Minibinder variants against magnesium-dependent phosphatase 1

The target is magnesium-dependent phosphatase 1 from a bilaterian animal, possibly a single domain of the full protein.

Target sequence: MCQTNRKPKIIIFDLDYTLWPFWVDTNVTPPFKKKGSNVVDFDGQTIRYYKEVPEVLKHLSEEGYELGVASRTSEIQGAKQLLNLFNWEKYFKYKEIYPGSKLTHFSKIQAASGVDYKNMIFFDDEQRNIADVGRLGVTCIFVQSGVTVALVENALKNF

Starting minibinder, 90 residues: VPLSRRERKRQSAELVPVLAGVAEDLVGAAERIGRIPDPERRQQVHNDHRRFFGGAYPDLVVLVRRTGDPESARALDALKRALERSFPIQ

In silico complex, binder last:
Amino acid sequence: MCQTNRKPKIIIFDLDYTLWPFWVDTNVTPPFKKKGSNVVDFDGQTIRYYKEVPEVLKHLSEEGYELGVASRTSEIQGAKQLLNLFNWEKYFKYKEIYPGSKLTHFSKIQAASGVDYKNMIFFDDEQRNIADVGRLGVTCIFVQSGVTVALVENALKNF
Amino acid sequence: VPLSRRERKRQSAELVPVLAGVAEDLVGAAERIGRIPDPERRQQVHNDHRRFFGGAYPDLVVLVRRTGDPESARALDALKRALERSFPIQ
């Protein structure tokens, strides 16, 4: 019974099709800006995210989890700008955003945090990242339709 | 400062998957860019990616040369071919 209360120390998220339903390097046109309560791109397109993401990030932060981002996008500045404009930057202690295998991203998060891979959990919409990062010993969760409260709660229960 | 044989082998083992991952990502980006309907925007995004990956390439050459390892060199060559094929100068 006491052994069933295991918790990760760090929770890491992909960006594209995990926190928002688009490819930031191709489907939208940076730079981004606020327009009222919305964020718009250079072409005036309203930039949306999966609707439960703000609640997920707030709740996990309030529960004391350290949060991170691991993204392979080449649109590094645009991705960082969106995190800021959505007011999500404050939640992420680790932000690893650049192309290449996510083995590098996770190596840097481990070095910065001192946390073993087995105490990390990772949400990503791509099976190749699940496979690569899983081989490090990280618990990986496949995201089909963006991050939701239910997805994250189920993953933490089963951690 | 010369690296030991052991350090060069370790660096090569770490570098090969990085190079393969970058090659994979630029090929994937080129495929997504090809599906952008607006030709002006498609060309703009293409040029931005060419600038980004082309600018990073010389740093990767330096890293590979420091390893002195054929496996890293083959990975770099594959990446160069992927870059030239995916983002040709126009």
């Amino acid at each position: 019974m006491c052994q069933t209360n295991r918790k990760p120390k760090i929770i890491i998220f992909d960006l594209d099709y995990t926190l928002w339903p688009f490819w930031v390097d191709t489907n939208v046109t940076p730079p981004f800006k606020k327009k009222g309560s919305n964020v718009v791109d250079f072409d005036g397109q309203t930039i949306r995210y999966y609707k439960e993401v703000p609640e997920v990030l707030k709740h996990l932060s309030e529960e004391g989890y350290e949060l991170g981002v691991a993204s392979r996008t080449s649109e590094i500045q645009g991705a960082k700008q969106l995190l800021n404009l959505f007011n999500w930057e404050k939640y992420f202690k680790y932000k690893e955003i650049y192309p290449g295998s996510k083995l590098t991203h996770f190596s840097k998060i481990q070095a910065a945090s001192g946390v073993d891979y087995k105490n990390m959990i990772f949400f990503d919409d791509e099976q190749r990242n699940i496979a690569d990062v899983g081989r490090l010993g990280v618990t990986c969760i496949f995201v089909q339709s963006g991050v939701t409260v239910a997805l994250v709660e189920n993953a933490l229960k089963n951690f | 400062v010369p690296l030991s044989r052991r350090e060069r082998k370790r660096q090569s083992a770490e570098l090969v998957p990085v190079l393969a991952g970058v090659a994979e990502d630029l090929v994937g980006a080129a495929e997504r860019i090809g599906r952008i309907p607006d030709p002006e925007r498609r060309q703009q995004v293409h040029n931005d990616h060419r600038r980004f990956f082309g600018g990073a390439y010389p740093d990767l050459v330096v890293l590979v040369r420091r390893t002195g390892d054929p496996e890293s060199a083959r990975a770099l060559d594959a990446l160069k071919r992927a870059l030239e094929r995916s983002f040709p100068i126009q």

The site consists mostly of target loops. One side holds Trp23 and the stretch from Asp25 to Thr29, with Asp43 nearby. The other holds the positively charged Arg72 and Arg128, a patch formed by Ser74, Ile76 and Pro99, and the segment from Gly100 to Thr104. The binder meets this surface with its first two helices. Both chains have an aspartate at position 25.

Every structure and outcome here is predicted, and none comes from measurement. Each trial mutates the best design so far, called the parent, and is compared with it.

Trial 1. In the Arg41Ser variant, the binder's predicted hold on the target is far weaker. In the parent, Arg41 reaches from helix 2 to hydrogen bond with target Thr29 and the backbone of target Thr26 and Val28. The variant has no reliable placement on the target, probably because serine is too short to reach these partners, whereas arginine can donate hydrogen bonds in several directions at a distance. Arg41 stays.

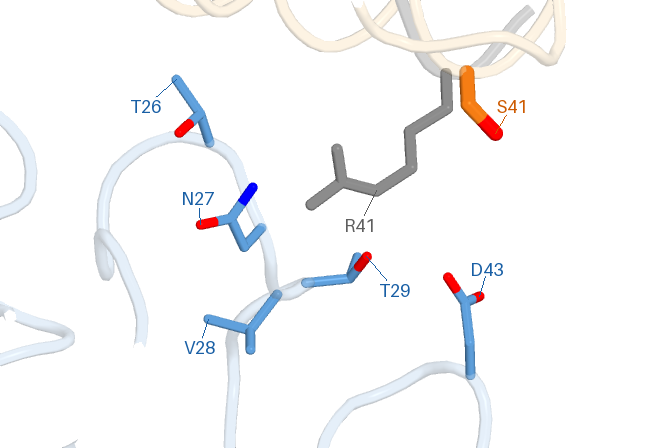
Arg41Ser beside target Thr26, Val28 and Thr29, with the old side chain in gray, the new one in orange and target residues in blue. These views use one predicted model apiece and draw its polar contacts as dashes; the text follows the consensus of the predictions, so the two can differ.

Trial 2. For Ile36Trp, computed binding to the target is much lower. Ile36 lies in a binder loop and only grazes target Thr26, yet the variant yields no convincing complex. Losing so slight a contact hardly explains this, though the bulky indole may crowd the target loop or distort the binder's own. The parent is unchanged.

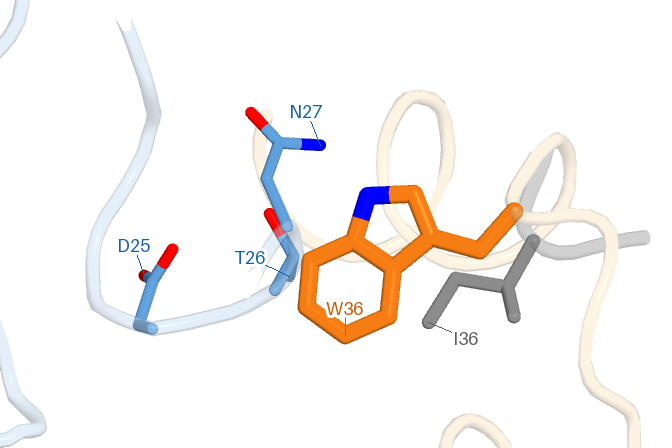
Ile36Trp overlaid on the parent's pose, near target Asp25, Thr26 and Asn27.

Trial 3. Should Gly21Lys/Glu24Gln/Arg32Ile/Ile36Leu be made, recognition of the target is expected to deteriorate sharply. On the parent's helix 1, the Gly21 backbone hydrogen bonds to target Arg72, Glu24 forms salt bridges with target Arg72 and Arg128, and Arg32 lies against target Trp23 while pairing with target Asp25. The mutations remove the binder's charges from these bridges, put a lysine near the target arginines and reshape loop residue 36. The variant cannot be placed with confidence, and the effects cannot be separated. None of the mutations is kept.

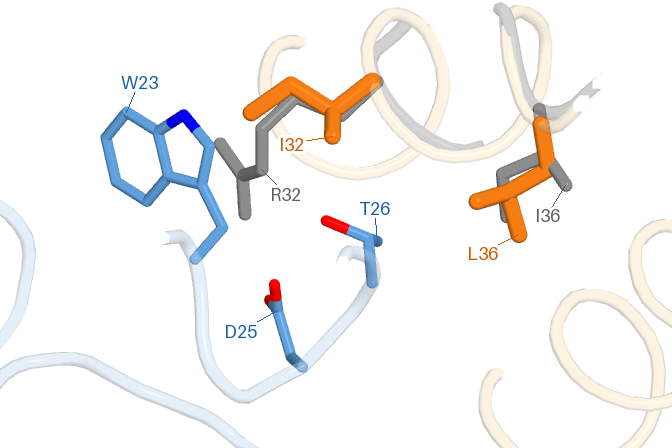
Arg32Ile and Ile36Leu overlaid on the parent's pose, near target Trp23, Asp25 and Thr26.

Trial 4. Phe53Tyr on the target: a large predicted improvement. On binder helix 2, both the old and the new ring rest against target Ser74 and Pro99. Tyrosine preserves the aromatic packing and adds a hydroxyl, which may suit this partly polar surface. No new hydrogen bond appears, however, so the contacts leave the size of the gain unexplained. This variant becomes the parent.

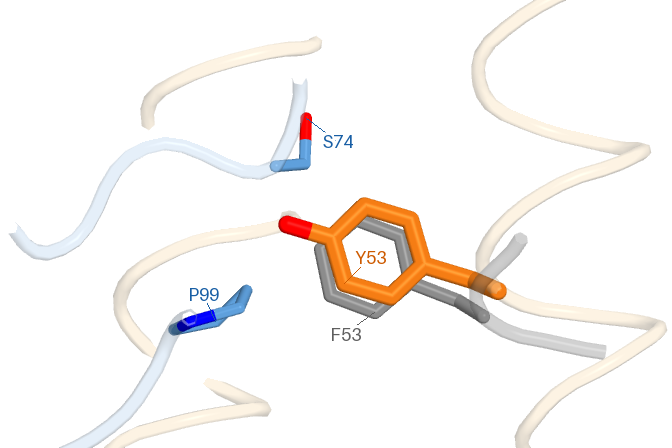
Phe53Tyr with target Ser74 and Pro99.

Trial 5. In the Gly21Arg/Val22Thr/Arg32Lys/Val45Pro variant, the modelled hold on the target is weaker. The binder sits differently. Its Arg21 hydrogen bonds to target Ser74, where glycine only brushes target Arg72, Gly100 and Ser101, and its Thr22 loses the valine's contact with target Pro99. Binder residue 32 leaves target Trp23 and Asp25 for Phe42 and a salt bridge with Asp43, while binder residue 45 moves from target Thr26 to Phe42. The new contacts apparently do not make up for the old, and proline may also strain helix 2, but no single mutation can be blamed. The parent stands.

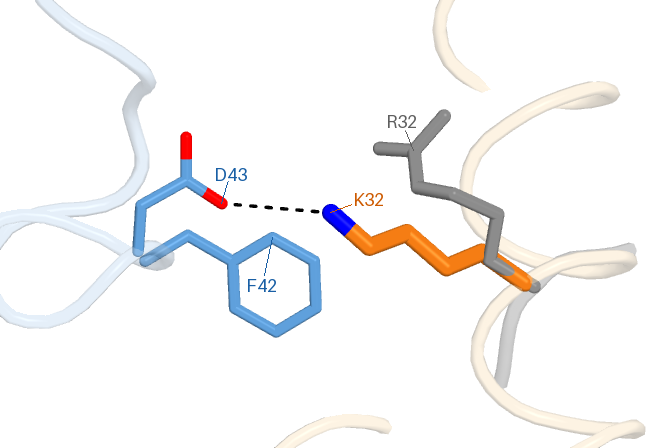
Arg32Lys near target Phe42 and Asp43, with the parent overlaid on the variant's pose.

Trial 6. For Val45Leu, predicted binding to the target is higher. This helix 2 position packs against target Thr26 before and after, and the longer leucine plausibly fills the space better. Elsewhere, binder Gly21 regains its backbone hydrogen bond to target Arg72, while binder Arg41 loses its bond to the backbone of target Thr26. Leu45 is carried forward with Tyr53.

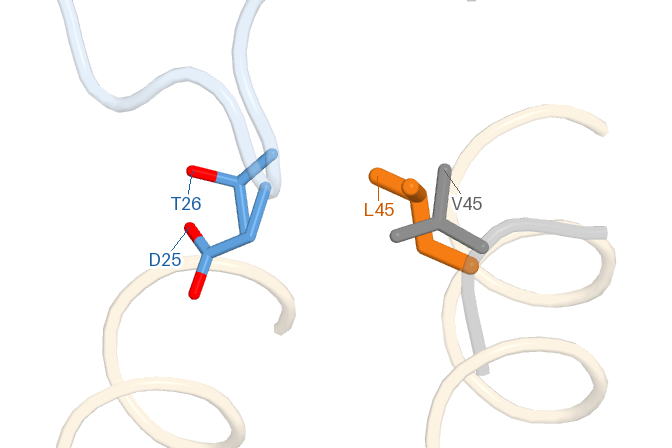
Val45Leu with target Asp25 and Thr26.

Trial 7. Should Glu24Arg be made, recognition of the target is predicted to deteriorate severely. Binder Glu24 pairs with target Arg72 and Arg128. Reversing its charge likely turns attraction into repulsion, and no dependable bound arrangement emerges. Glu24 stays.

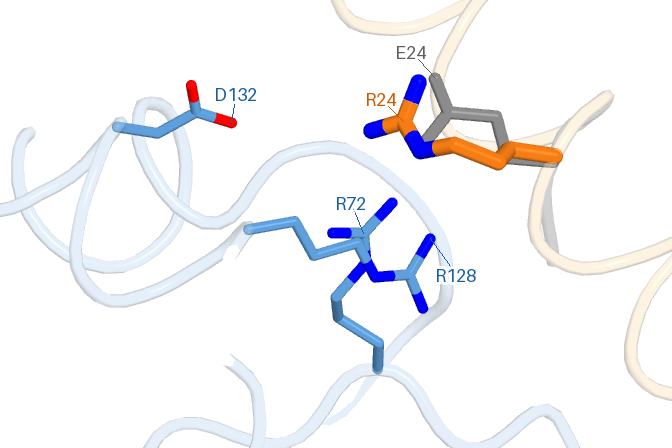
Glu24Arg overlaid on the parent's pose, near target Arg72, Arg128 and Asp132.

Trial 8. Gln44Arg on the target: a probable wash, by prediction. Gln44 on binder helix 2 has no lasting target contact, whereas arginine forms a salt bridge with target Asp43. Binder Arg41 also recovers its bond to the backbone of target Thr26. These additions bring no clear benefit, perhaps because an exposed salt bridge gains little over leaving both charges in water. The parent keeps Gln44.

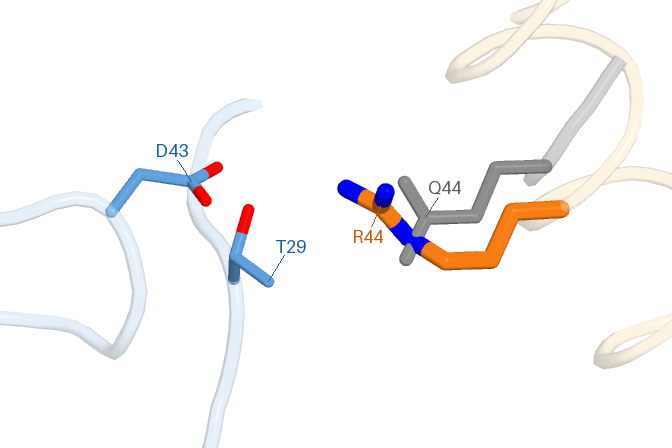
Gln44Arg with target Thr29 and Asp43.

Trial 9. In the Ile33Pro variant, the binder's computed hold is far weaker. Ile33 on helix 1 sits against target Thr26, and with proline the binder finds no settled position. Proline lacks the backbone hydrogen bond donor that a helix uses, so it may both remove the packing and disturb the neighbouring binder Arg32. The mutation is dropped.

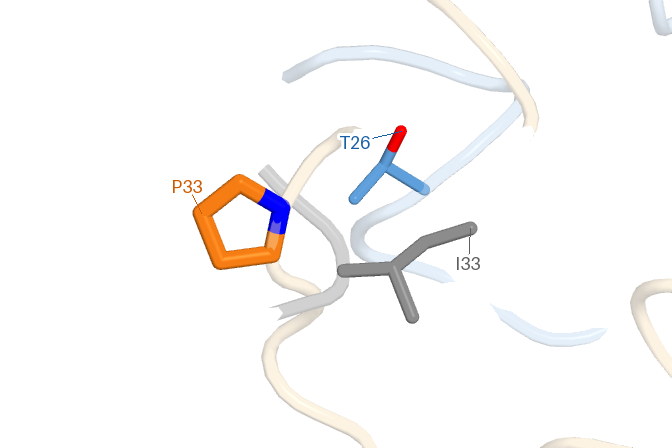
Ile33Pro with target Thr26.

Trial 10. For Arg32Lys, modelled binding to the target is much lower. Binder Arg32 packs against target Trp23, forms a salt bridge with target Asp25 and hydrogen bonds to target Thr26. Lysine keeps the charge but gives no trustworthy complex. This suggests that the site needs the flat guanidinium group, which can lie against an aromatic ring while hydrogen bonding from its edges. Arg32 stays.

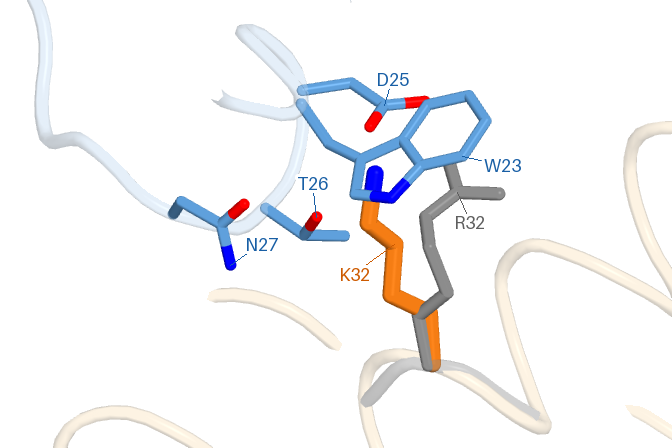
Arg32Lys overlaid on the parent's pose, near target Trp23, Asp25 and Thr26.

Trial 11. Should Asp25Asn be made in the binder, recognition of the target is expected to deteriorate greatly. The helix 1 aspartate forms salt bridges with target Arg72 and Arg128 and hydrogen bonds to the backbone of target Gly100. Asparagine hydrogen bonds to target Arg72 and packs against it and Pro99, but the bridges and the Gly100 bond disappear. Binder Tyr53 also loses contact with target Pro99. Since the side chains are nearly the same size, the missing charge is the likely cause. The aspartate is retained.

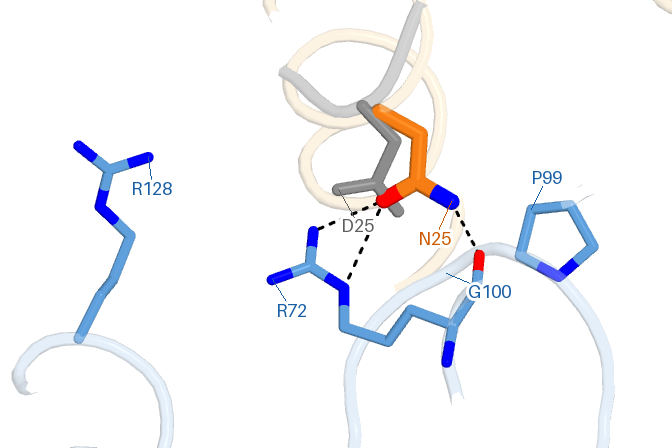
Binder Asp25Asn with target Arg72, Pro99, Gly100 and Arg128.

Trial 12. Binder Asp25Pro against the target: a large predicted impairment. Proline has no carboxylate to offer target Arg72, Arg128 or Gly100, and no credible docking results. It may also bend helix 1, although the asparagine result suggests that losing the charge is damaging enough. The parent is unchanged.

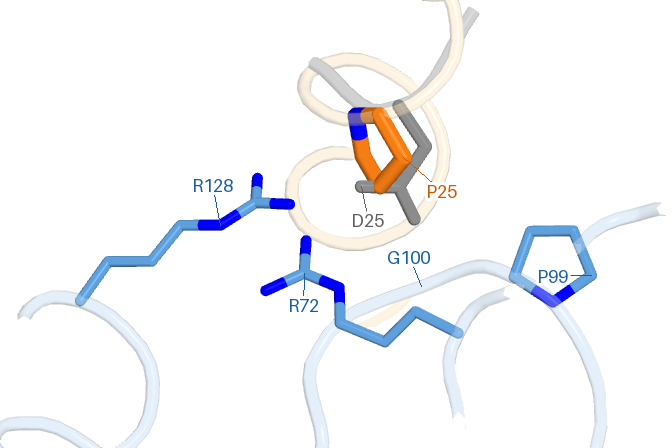
Binder Asp25Pro overlaid on the parent's pose, near target Arg72, Gly100 and Arg128.

Trial 13. In the Arg10Glu/Glu14Asn/Val18Gln/Gln44Arg variant, the predicted hold on the target is stronger. On binder helix 1, Val18 only skims the target, whereas Gln18 hydrogen bonds to target Thr104 and the backbone of Pro99 and Ser101, and packs against Gly100. Binder positions 10 and 14 have no persistent target contact before or after. Binder Arg44 lightly touches target Thr29 and Asp43, while binder Arg41 gains a salt bridge with that aspartate and a bond to the backbone of target Thr26. Gln18 is the most plausible contributor, since its amide can both donate and accept hydrogen bonds, but it is not tested alone. All four mutations enter the parent.

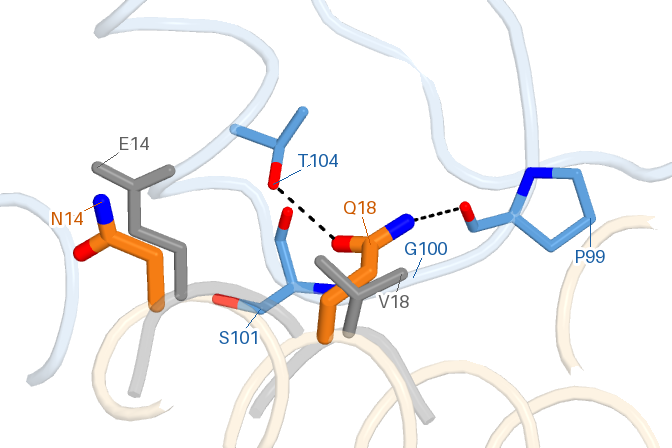
Val18Gln and Glu14Asn with target Pro99, Gly100, Ser101 and Thr104.

Trial 14. For Gln18Glu/Ala29Gln/Arg32Ala/Arg35Ala, computed binding is far lower. All four sit on binder helix 1, and the variant has no well-defined binding mode. Glutamate lacks the hydrogen bond donor of Gln18, and alanine cannot reproduce the contacts of Arg32 with target Trp23, Asp25 and Thr26. Gln29 adds bulk where alanine just reaches target Asp25 and Thr26, while Arg35 has no stable target contact to lose. Trial 10 makes the loss of Arg32 a strong suspect, though the others may contribute. The set is discarded.

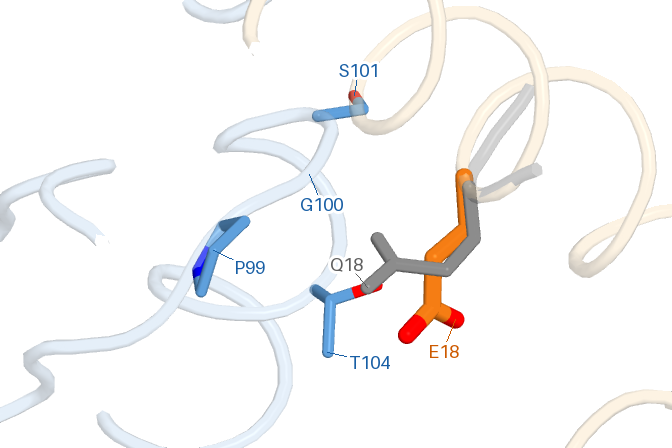
Gln18Glu overlaid on the parent's pose, near target Pro99, Ser101 and Thr104.

Trial 15. Should Glu24Gln be made, recognition of the target is predicted to continue essentially unaltered. Hydrogen bonds to target Arg72 and Arg128 replace the salt bridges to the same residues. Binder position 24 thus appears to accept a neutral amide, unlike its neighbour at 25, although it does not tolerate arginine. With no clear gain, the parent keeps Glu24.

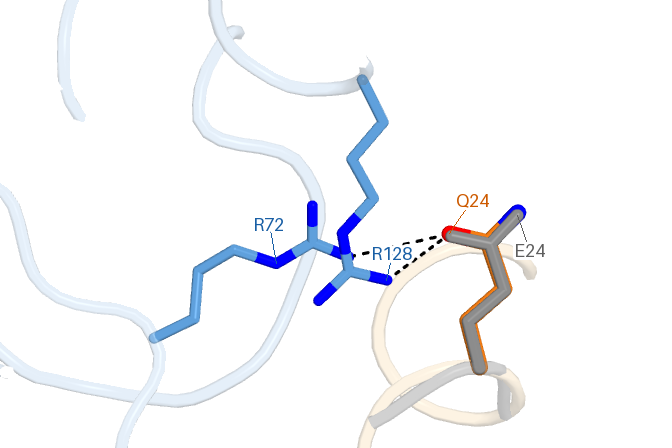
Glu24Gln with target Arg72 and Arg128.

Trial 16. Arg32His on the target: a severe impairment is predicted. The variant cannot be positioned reliably. Histidine is flat but shorter than arginine and mostly uncharged, so it probably cannot engage target Trp23, Asp25 and Thr26 together. Taken with the lysine result, this points to a joint need for reach, charge and a planar end. Arg32 stays.

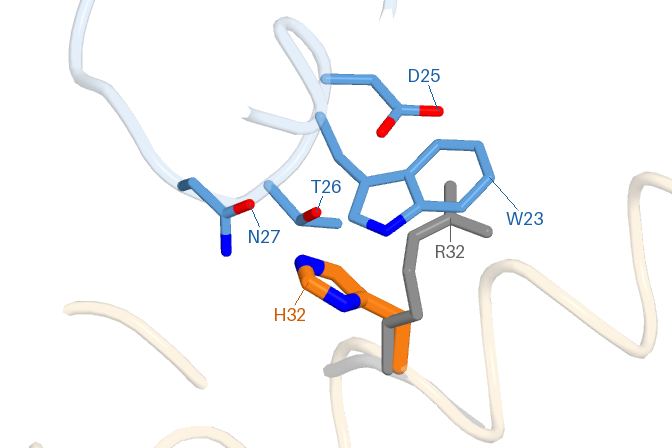
Arg32His overlaid on the parent's pose, near target Trp23, Asp25 and Thr26.

Trial 17. In the Gly21Lys variant, the binder's modelled hold is far weaker. The parent's Gly21 backbone hydrogen bonds to target Arg72, and with lysine no clear complex forms. A long, positive side chain probably obstructs this close approach and repels the target arginines, which would also fit the shifted binder carrying Arg21 in trial 5. Gly21 stays.

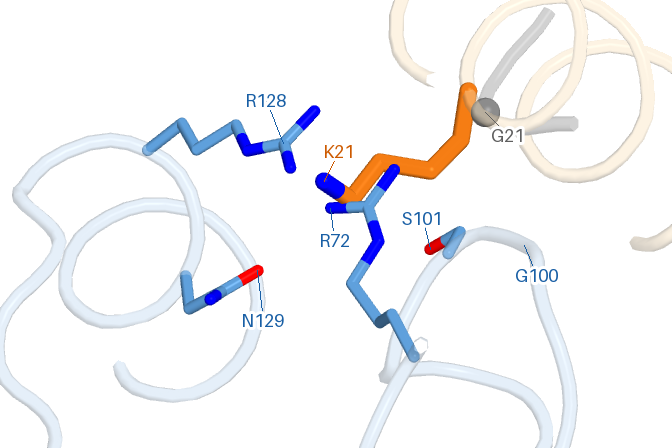
Gly21Lys overlaid on the parent's pose, near target Arg72, Gly100, Ser101 and Arg128.

The best design overall is the trial 13 variant, which differs from the start by Arg10Glu/Glu14Asn/Val18Gln/Gln44Arg/Val45Leu/Phe53Tyr. Its interface is modelled with confidence, and its predicted binding is far better than that of the starting design.

Final sequence: VPLSRRERKEQSANLVPQLAGVAEDLVGAAERIGRIPDPERRQRLHNDHRRFYGGAYPDLVVLVRRTGDPESARALDALKRALERSFPIQ

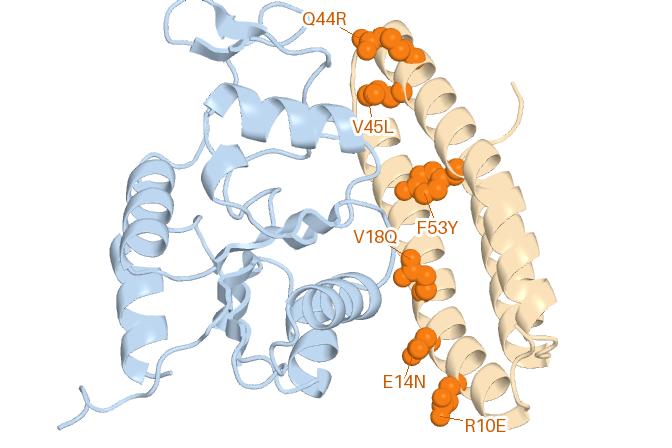
The final complex, with the target in pale blue, the binder in pale orange and side chains that differ from the start as orange spheres.

The predictions favor a binder that complements both charged sides of the site. Facing target Arg72 and Arg128, they favor aspartate at binder position 25, glutamate or glutamine at 24, and glycine at 21. Facing the target loop from Trp23 to Thr29, they favor arginines at binder positions 32 and 41, with the aliphatic Ile33 and Leu45 against target Thr26. Aromatic rings at binder positions 52 and 53 cover target Ser74 and Pro99, with tyrosine strongly preferred to phenylalanine at 53. Glutamine at binder position 18 appears to suit the target backbone around Gly100, though the evidence comes only from combined mutations.

The predictions disfavor positive side chains at binder positions 21 and 24, loss of the charge at 25, proline at 25 or 33, tryptophan at 36 and serine at 41. They also caution against replacing binder Arg32, even with a residue as similar as lysine.